# A helical minibinder against a bacterial UPF0145 protein

The starting design was a 93-residue minibinder that rested two helices and a loop against its target, the bacterial UPF0145 protein AYO38_00315. All structures and binding effects described here come from computation, and none were measured.

Target sequence: MTVTTTGGIEGRTVSGYLGIVAGETILGVNVFKDITAGFRNIVGGRSGKYEEELRKGRDTAILELQQRAEELGAHAVVGVKIDYETVGGQMLMVTACGTAVTLS

Starting binder sequence: SEKEKKAEAEKLFEELMDLLGEFIDEIEKQGKPDEEKKKIQEIIFDNIMKAFFALMKIISGFPVEKYEGLSNEELLKIAKEGMKIAKELLKLQ

Predicted complex (target, then binder):
Amino acid sequence: MTVTTTGGIEGRTVSGYLGIVAGETILGVNVFKDITAGFRNIVGGRSGKYEEELRKGRDTAILELQQRAEELGAHAVVGVKIDYETVGGQMLMVTACGTAVTLS
Amino acid sequence: SEKEKKAEAEKLFEELMDLLGEFIDEIEKQGKPDEEKKKIQEIIFDNIMKAFFALMKIISGFPVEKYEGLSNEELLKIAKEGMKIAKELLKLQ
């Protein structure tokens, strides 16, 4: 299944709009504790550990978004946006949101 | 220079990681906060994360949609303000 930030897929026609699909993951305080502890042992890049954890969270959110789209019978998800929001004073929610579509 | 701003961002990021560690230690010590403490903790963490994403964008170009189009000077200002607020509020805990 194609998941894209663009509004459409070149060479394919949107035949139906199945609705909004989303996926989320939560990065809790334990993840940030590991990130801060790991920062002190830097070899090469200072951003590597936290970029890796954020990437994992994004990929999880995208995977869930794909699963929701598959349940709807979608061929693709277009207009995908990734957001990072603080929740509950100690968590970071990573969300992926897009429009599930059928293609012809 | 852009080189100097990146070097400053890296130094601030080290300070931010210490601040985040202090915040995490404090919330683990306190256990379940009342409503007022919970609101303060939310403000602290929100400001830490604002600084975090601003500095990550300067240091590594990490894509942050809400900071698209901001200069490194603007991002440094966001980071410094967030860290200042978080530090002040954490001292009151």
């Amino acid at each position: 299944m194609t998941v894209t930030t663009t509004g459409g897929i070149e060479g394919r026609t949107v035949s139906g709009y199945l609705g909004i699909v989303a996926g989320e993951t939560i990065l809790g305080v334990n993840v940030f504790k590991d990130i801060t502890a790991g920062f002190r042992n830097i070899v090469g890049g200072r951003s590597g550990k936290y970029e890796e954890e954020l990437r994992k969270g994004r990929d999880t959110a995208i995977l869930e978004l794909q699963q929701r789209a598959e349940e709807l019978g979608a061929h693709a998800v277009v207009g995908v946006k990734i957001d990072y929001e603080t929740v509950g004073g100690q968590m970071l929610m990573v969300t992926a949101c897009g429009t599930a579509v059928t293609l012809s | 220079s852009e080189k100097e701003k990146k070097a400053e961002a890296e130094k601030l990021f080290e300070e931010l990681m210490d601040l985040l560690g202090e915040f995490i230690d404090e919330i683990e010590k306190q256990g379940k906060p009342d409503e007022e403490k919970k609101k303060i903790q939310e403000i602290i963490f929100d400001n830490i994360m604002k600084a975090f994403f601003a500095l990550m964008k300067i240091i590594s170009g990490f894509p942050v949609e809400k900071y698209e189009g901001l200069s490194n000077e603007e991002l440094l200002k966001i980071a410094k303000e967030g860290m200042k607020i978080a530090k002040e509020l954490l001292k009151l805990q």

Binder helix 1 lay along the target's helical residues Val29, Phe32, Thr36 and Phe39, with salt bridges to Lys33 and Arg40. Helix 2 reached from the target's Gly88–Gln90 turn, across its strand residues Tyr84, Thr86 and Leu92, to its Tyr50 and Leu54. The following loop approached target Lys81 and Asp83.

Each variant was built on the working design, the best so far, and compared with it. Substitutions always refer to the binder.

## Helix 2 and its surroundings

For Glu10→Tyr/Phe45→Asn/Phe53→Trp, the predicted binding verdict was strongly unfavorable. Binder Glu10 had made no stable contact, but Phe45 had nestled among target Phe32, Thr86, Gly89, Gln90 and Met91, and Phe53 against target Leu54, Tyr84 and Leu92. The variant could not be placed reliably. Polar asparagine or bulky tryptophan may have disrupted these largely nonpolar contacts, though neither was isolated.

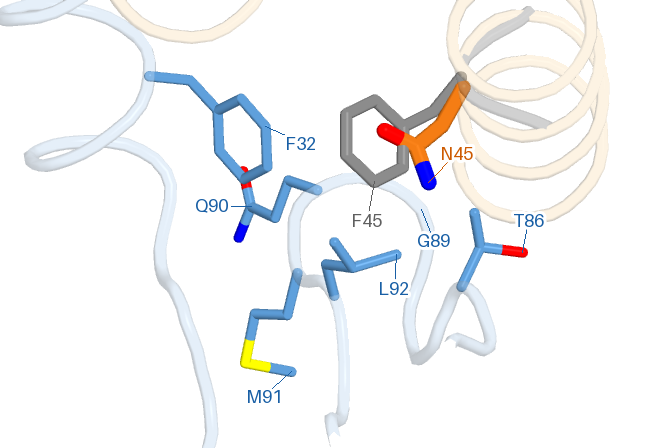
Phe45→Asn, laid onto the earlier design's pose near target Phe32, Thr86 and Gln90, with the old side chain gray, the new one orange and target residues blue. Here and below, any dashes link polar atoms that lie close in one sampled model; the text counts only contacts that most of the models share.

Following Ile27→Val/Glu28→Leu/Phe45→Leu, the binder was expected to bind less tightly, and its position was uncertain. In helix 1, Ile27 had touched target Gln90, and Glu28 had formed a salt bridge with target Lys33. Leucine could not supply that charge, but any of the substitutions might have contributed.

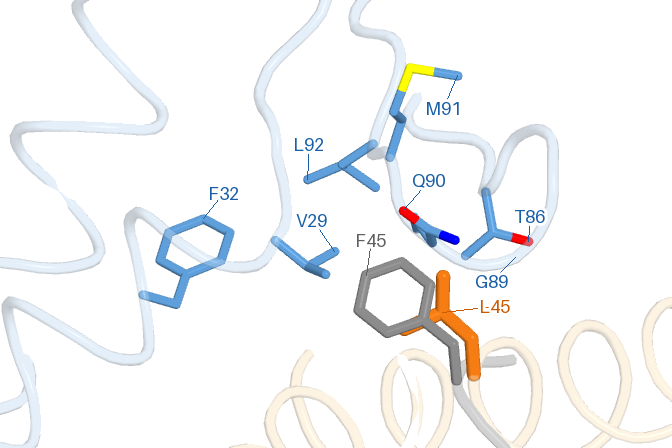
Phe45→Leu beside target Val29, Phe32, Thr86 and Gln90.

Phe45→Leu, applied alone, yielded a binder predicted to be about equivalent to the working design. Leucine kept contact with target Thr86, Gly89 and Gln90, and reached Val29 in place of Phe32 and Met91, while helix 1 contacts shifted. An aromatic ring thus seemed dispensable here, which implicated the other substitutions, or the combination, in the previous loss. The starting design was retained.

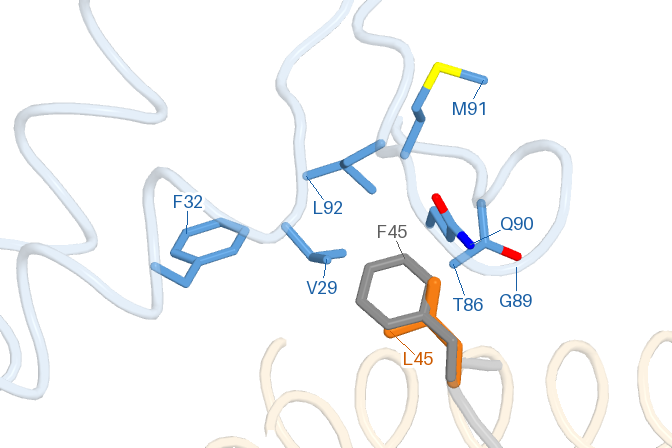
The single substitution Phe45→Leu among target Val29, Thr86, Gly89 and Gln90.

The Met56→Leu variant outperformed the working design in predicted binding. Late in helix 2, methionine had touched target Tyr50 and Leu54, whereas leucine kept only Tyr50. The contacts did not explain the gain, although leucine suits helices and has less flexibility to lose on binding. This variant became the working design.

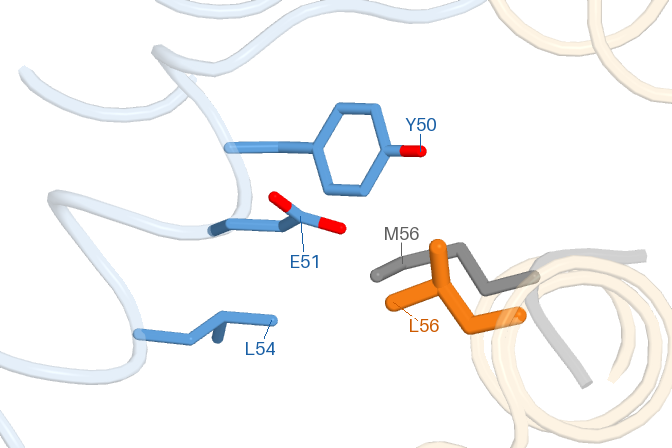
Met56→Leu near target Tyr50, Glu51 and Leu54.

After Glu65→Asp, the modelled binder held the target more loosely. The loop glutamate had formed a salt bridge with target Lys81. The shorter aspartate lost it, instead hydrogen-bonding to the backbone of target Ile82 and sitting near the like-charged Asp83. An acid here probably needed a compensating positive partner.

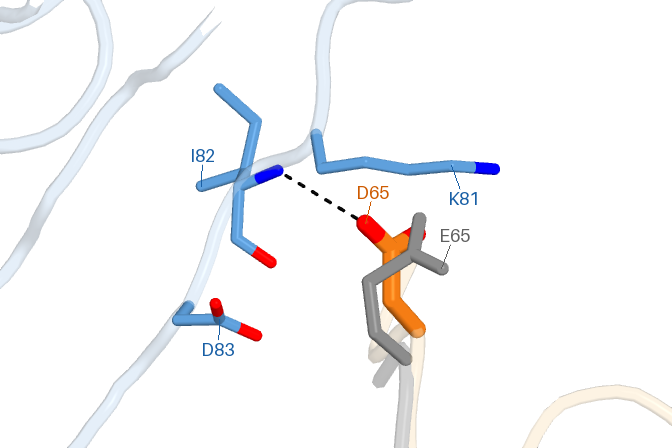
Glu65→Asp beside target Lys81, Ile82 and Asp83.

For Phe53→Leu, the computed binding verdict was neutral. Leucine kept target Tyr84 but no longer reached Leu54 or Leu92, suggesting that the ring's extra reach added little. Phenylalanine stayed in the working design.

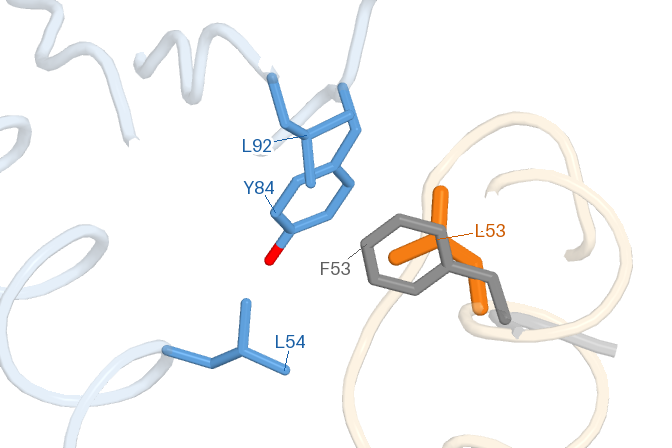
Phe53→Leu near target Leu54, Tyr84 and Leu92.

Following Met49→Leu, the binder was predicted to bind far less tightly, and no dependable placement emerged. From the middle of helix 2, methionine had extended between target Phe32, Thr86 and Leu92. Leucine is also hydrophobic, so the site may have required methionine's slender, flexible shape.

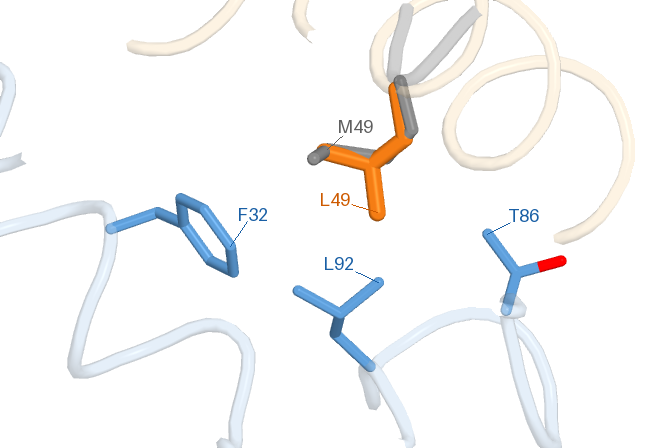
Met49→Leu with target Phe32, Thr86 and Leu92.

## Helix 1 and the edge near the target's turn

Phe13→Tyr/Phe23→Trp yielded a much looser binder in the prediction. Binder Phe13 had rested against target Phe39 and Tyr50, whereas tyrosine met Ser47 and Tyr50. Further along helix 1, Phe23 had grazed target Gly89, and tryptophan reached Val29 and Gln90. Leaving Phe39 or accommodating the larger ring could have been costly, but these effects were not separated.

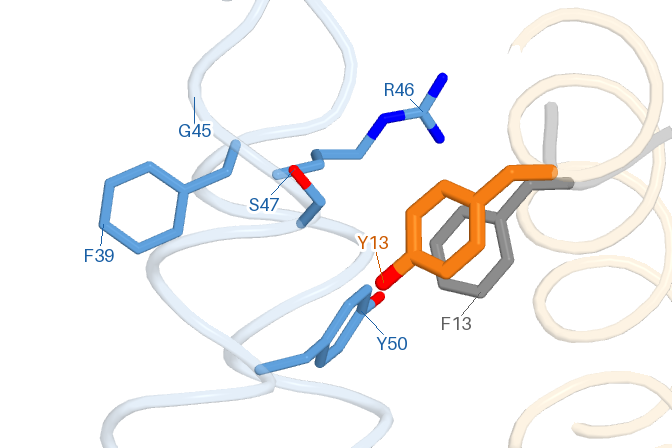
Phe13→Tyr near target Phe39, Ser47 and Tyr50.

The Gln41→Leu variant fell far behind the working design in predicted binding and had no trustworthy bound position. This helix 2 glutamine had only brushed target Gly89, so the contacts left the loss unexplained.

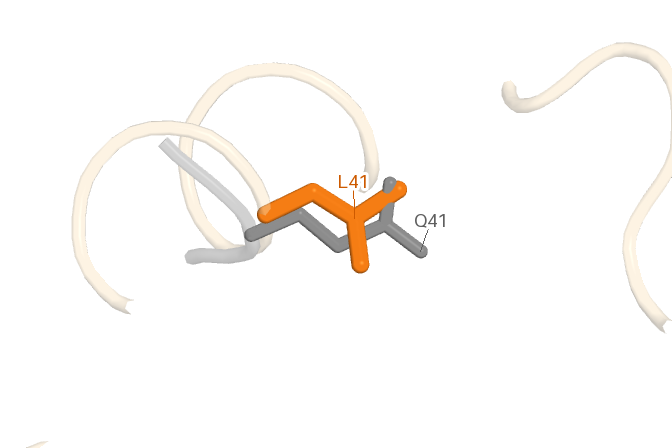
Gln41→Leu, with no target residue close enough to be drawn.

After Gly21→Glu, the binder was computed to hold the target more tightly. This helix 1 glycine had scarcely met target Thr36. Glutamate lay against it and formed a salt bridge with target Arg40. Filling the gap with a complementary charge probably helped, as might replacing a poor helix former. The substitution was carried forward.

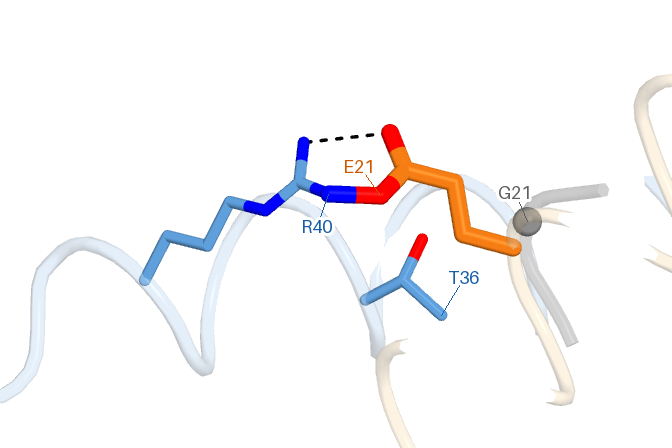
Gly21→Glu beside target Thr36 and Arg40.

## The ends of helix 2 and the loop

For Glu42→Asp/Ser60→Asp/Glu65→Ser, the predicted binding verdict was favorable. Early in helix 2, Glu42 had touched target Gly89, whereas aspartate met Gly88 and hydrogen-bonded to the Gly89 backbone. At the far end, Ser60 had skimmed target Glu51, and aspartate hydrogen-bonded to Tyr50 despite Glu51's nearby negative charge.

In the loop, Ser65 kept its predecessor's contact with target Lys81 and backbone pairing with Ile82, and added hydrogen bonds to Ile82 and Asp83. A neutral side chain plausibly suited this spot beside an acid, although no substitution could take sole credit. All three entered the working design.

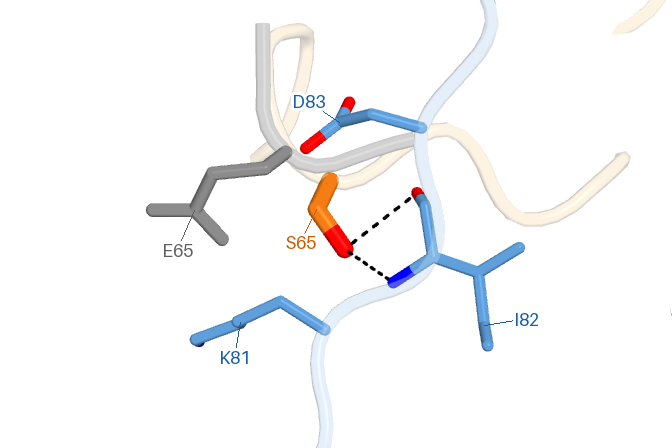
Glu65→Ser against target Lys81, Ile82 and Asp83.

Following Asp18→Gln/Phe52→Met, the binder was expected to bind more tightly. In helix 1, glutamine gave up aspartate's salt bridge with target Arg40, which still paired with binder Glu21. In helix 2, Phe52 had pressed against target Tyr50 and Leu54, while methionine only grazed Phe32 and Leu54. Meanwhile, binder Pro63 gained contact with target Arg58 and a backbone hydrogen bond to Tyr84. The pair may have let the loop settle closer, and both were kept.

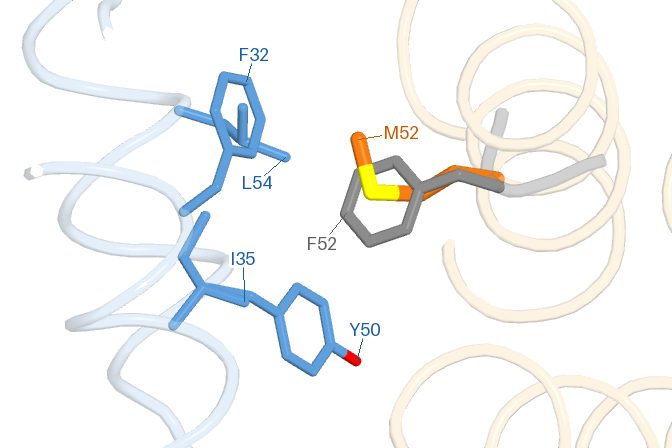
Phe52→Met near target Phe32, Ile35, Tyr50 and Leu54.

Glu10→Asp/Ile59→Val/Lys66→Leu yielded a far looser modelled binder. Asp10 preserved the salt bridge that Glu10 by then made with target Arg46, and Val59 contacted that arginine more fully than isoleucine had. In the loop, however, Lys66 had hydrogen-bonded to target Asp83 and Tyr84 and formed a salt bridge with Glu85. Leucine made no lasting contact, and binder Pro63 lost its new interactions. Removing lysine from this acidic strand was the likeliest cause, though it was not tested alone.

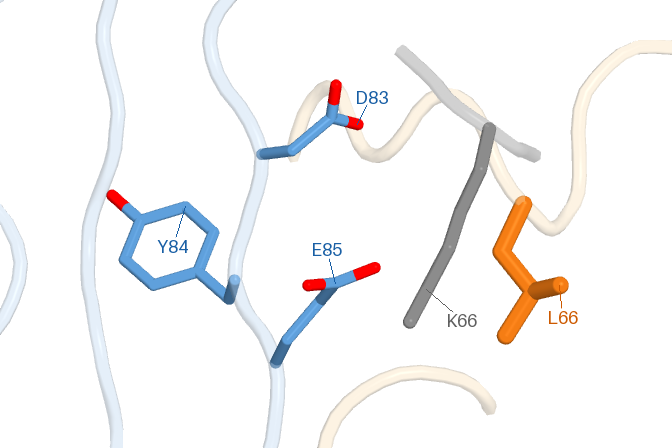
Lys66→Leu beside target Asp83, Tyr84 and Glu85.

## The hydrophobic faces of the helices

The Phe13→Arg variant underperformed the working design in computed binding. Arginine exchanged target Phe39 and Tyr50 for Ser47 and a salt bridge with Glu51. Binder Glu14 and Met17 also left target Phe39. The new charge pair apparently did not make up for uncovering that ring, which tyrosine at this position had also left.

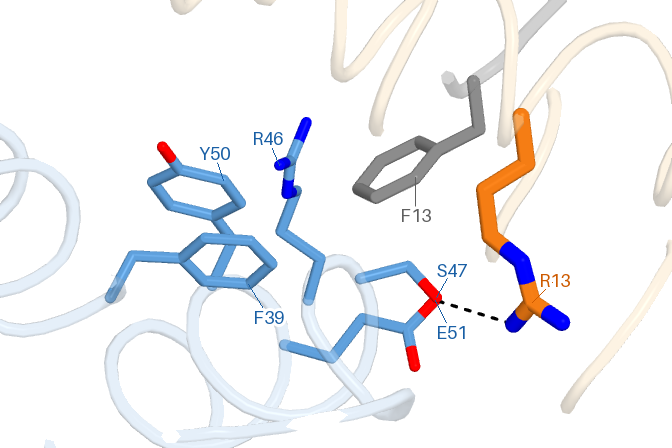
Phe13→Arg near target Phe39, Ser47, Tyr50 and Glu51.

After Glu21→Ser/Met49→Phe, the binder's predicted hold was much looser. Serine still touched target Thr36, but its link to Arg40 became a hydrogen bond instead of a salt bridge. Phenylalanine kept target Phe32 and Leu92 but lost Thr86, and binder Phe13 and Leu20 lost contact with target Phe39 and Phe32, respectively. Either substitution could have hurt, since each reduced an interaction that earlier variants had suggested was valuable.

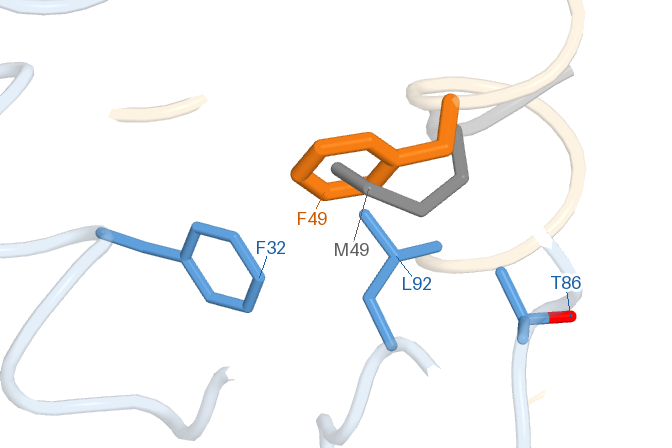
Met49→Phe with target Phe32, Thr86 and Leu92.

For Phe45→Glu, the modelled binding verdict was strongly unfavorable. Glutamate stayed against target Phe32 and hydrogen-bonded to Gln90, but lost Thr86 and Met91, while several helix 1 contacts loosened. Because leucine had been tolerated here, the likely problem was a charge placed in a largely nonpolar site.

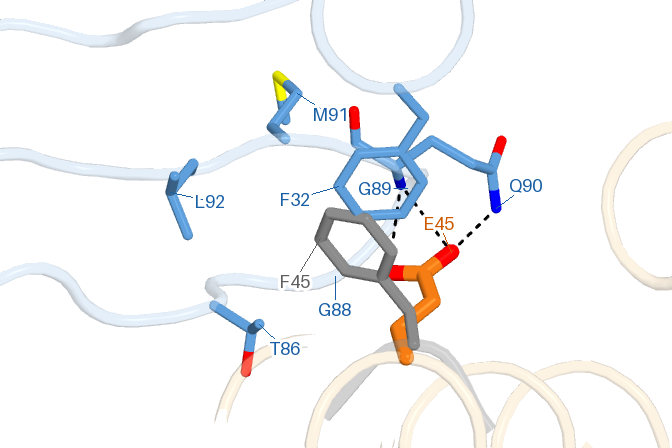
Phe45→Glu among target Phe32, Thr86, Gln90 and Met91.

## What the target wants from a binder

The best design carried Asp18→Gln/Gly21→Glu/Glu42→Asp/Phe52→Met/Met56→Leu/Ser60→Asp/Glu65→Ser. It was predicted to bind far better than the starting design, with a confidently modelled interface.

Final binder sequence: SEKEKKAEAEKLFEELMQLLEEFIDEIEKQGKPDEEKKKIQDIIFDNIMKAMFALLKIIDGFPVSKYEGLSNEELLKIAKEGMKIAKELLKLQ

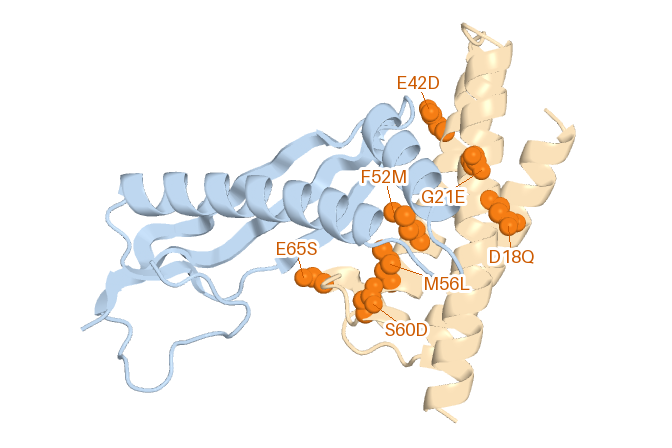
The final complex, with the target pale blue, the binder pale orange and the side chains that differ from the start as orange spheres.

The predictions favored a closely fitted hydrophobic center: binder Phe13 against target Phe39 and Tyr50, flexible Met49 between target Phe32, Thr86 and Leu92, and Leu56 against target Tyr50. Binder positions 45 and 53 accepted either phenylalanine or leucine.

Around that center, they favored complementary charges, most clearly binder Glu21 opposite target Arg40. Evidence from combined substitutions also supported binder Glu28 opposite target Lys33, Lys66 opposite target Glu85, aspartates at 42 and 60, and a small, neutral Ser65 hydrogen-bonding along the target's strand.

The predictions argued against charged replacements for binder Phe13 or Phe45, branched or ring-bearing replacements for Met49, leucine at 41, and aspartate at 65 beside target Asp83.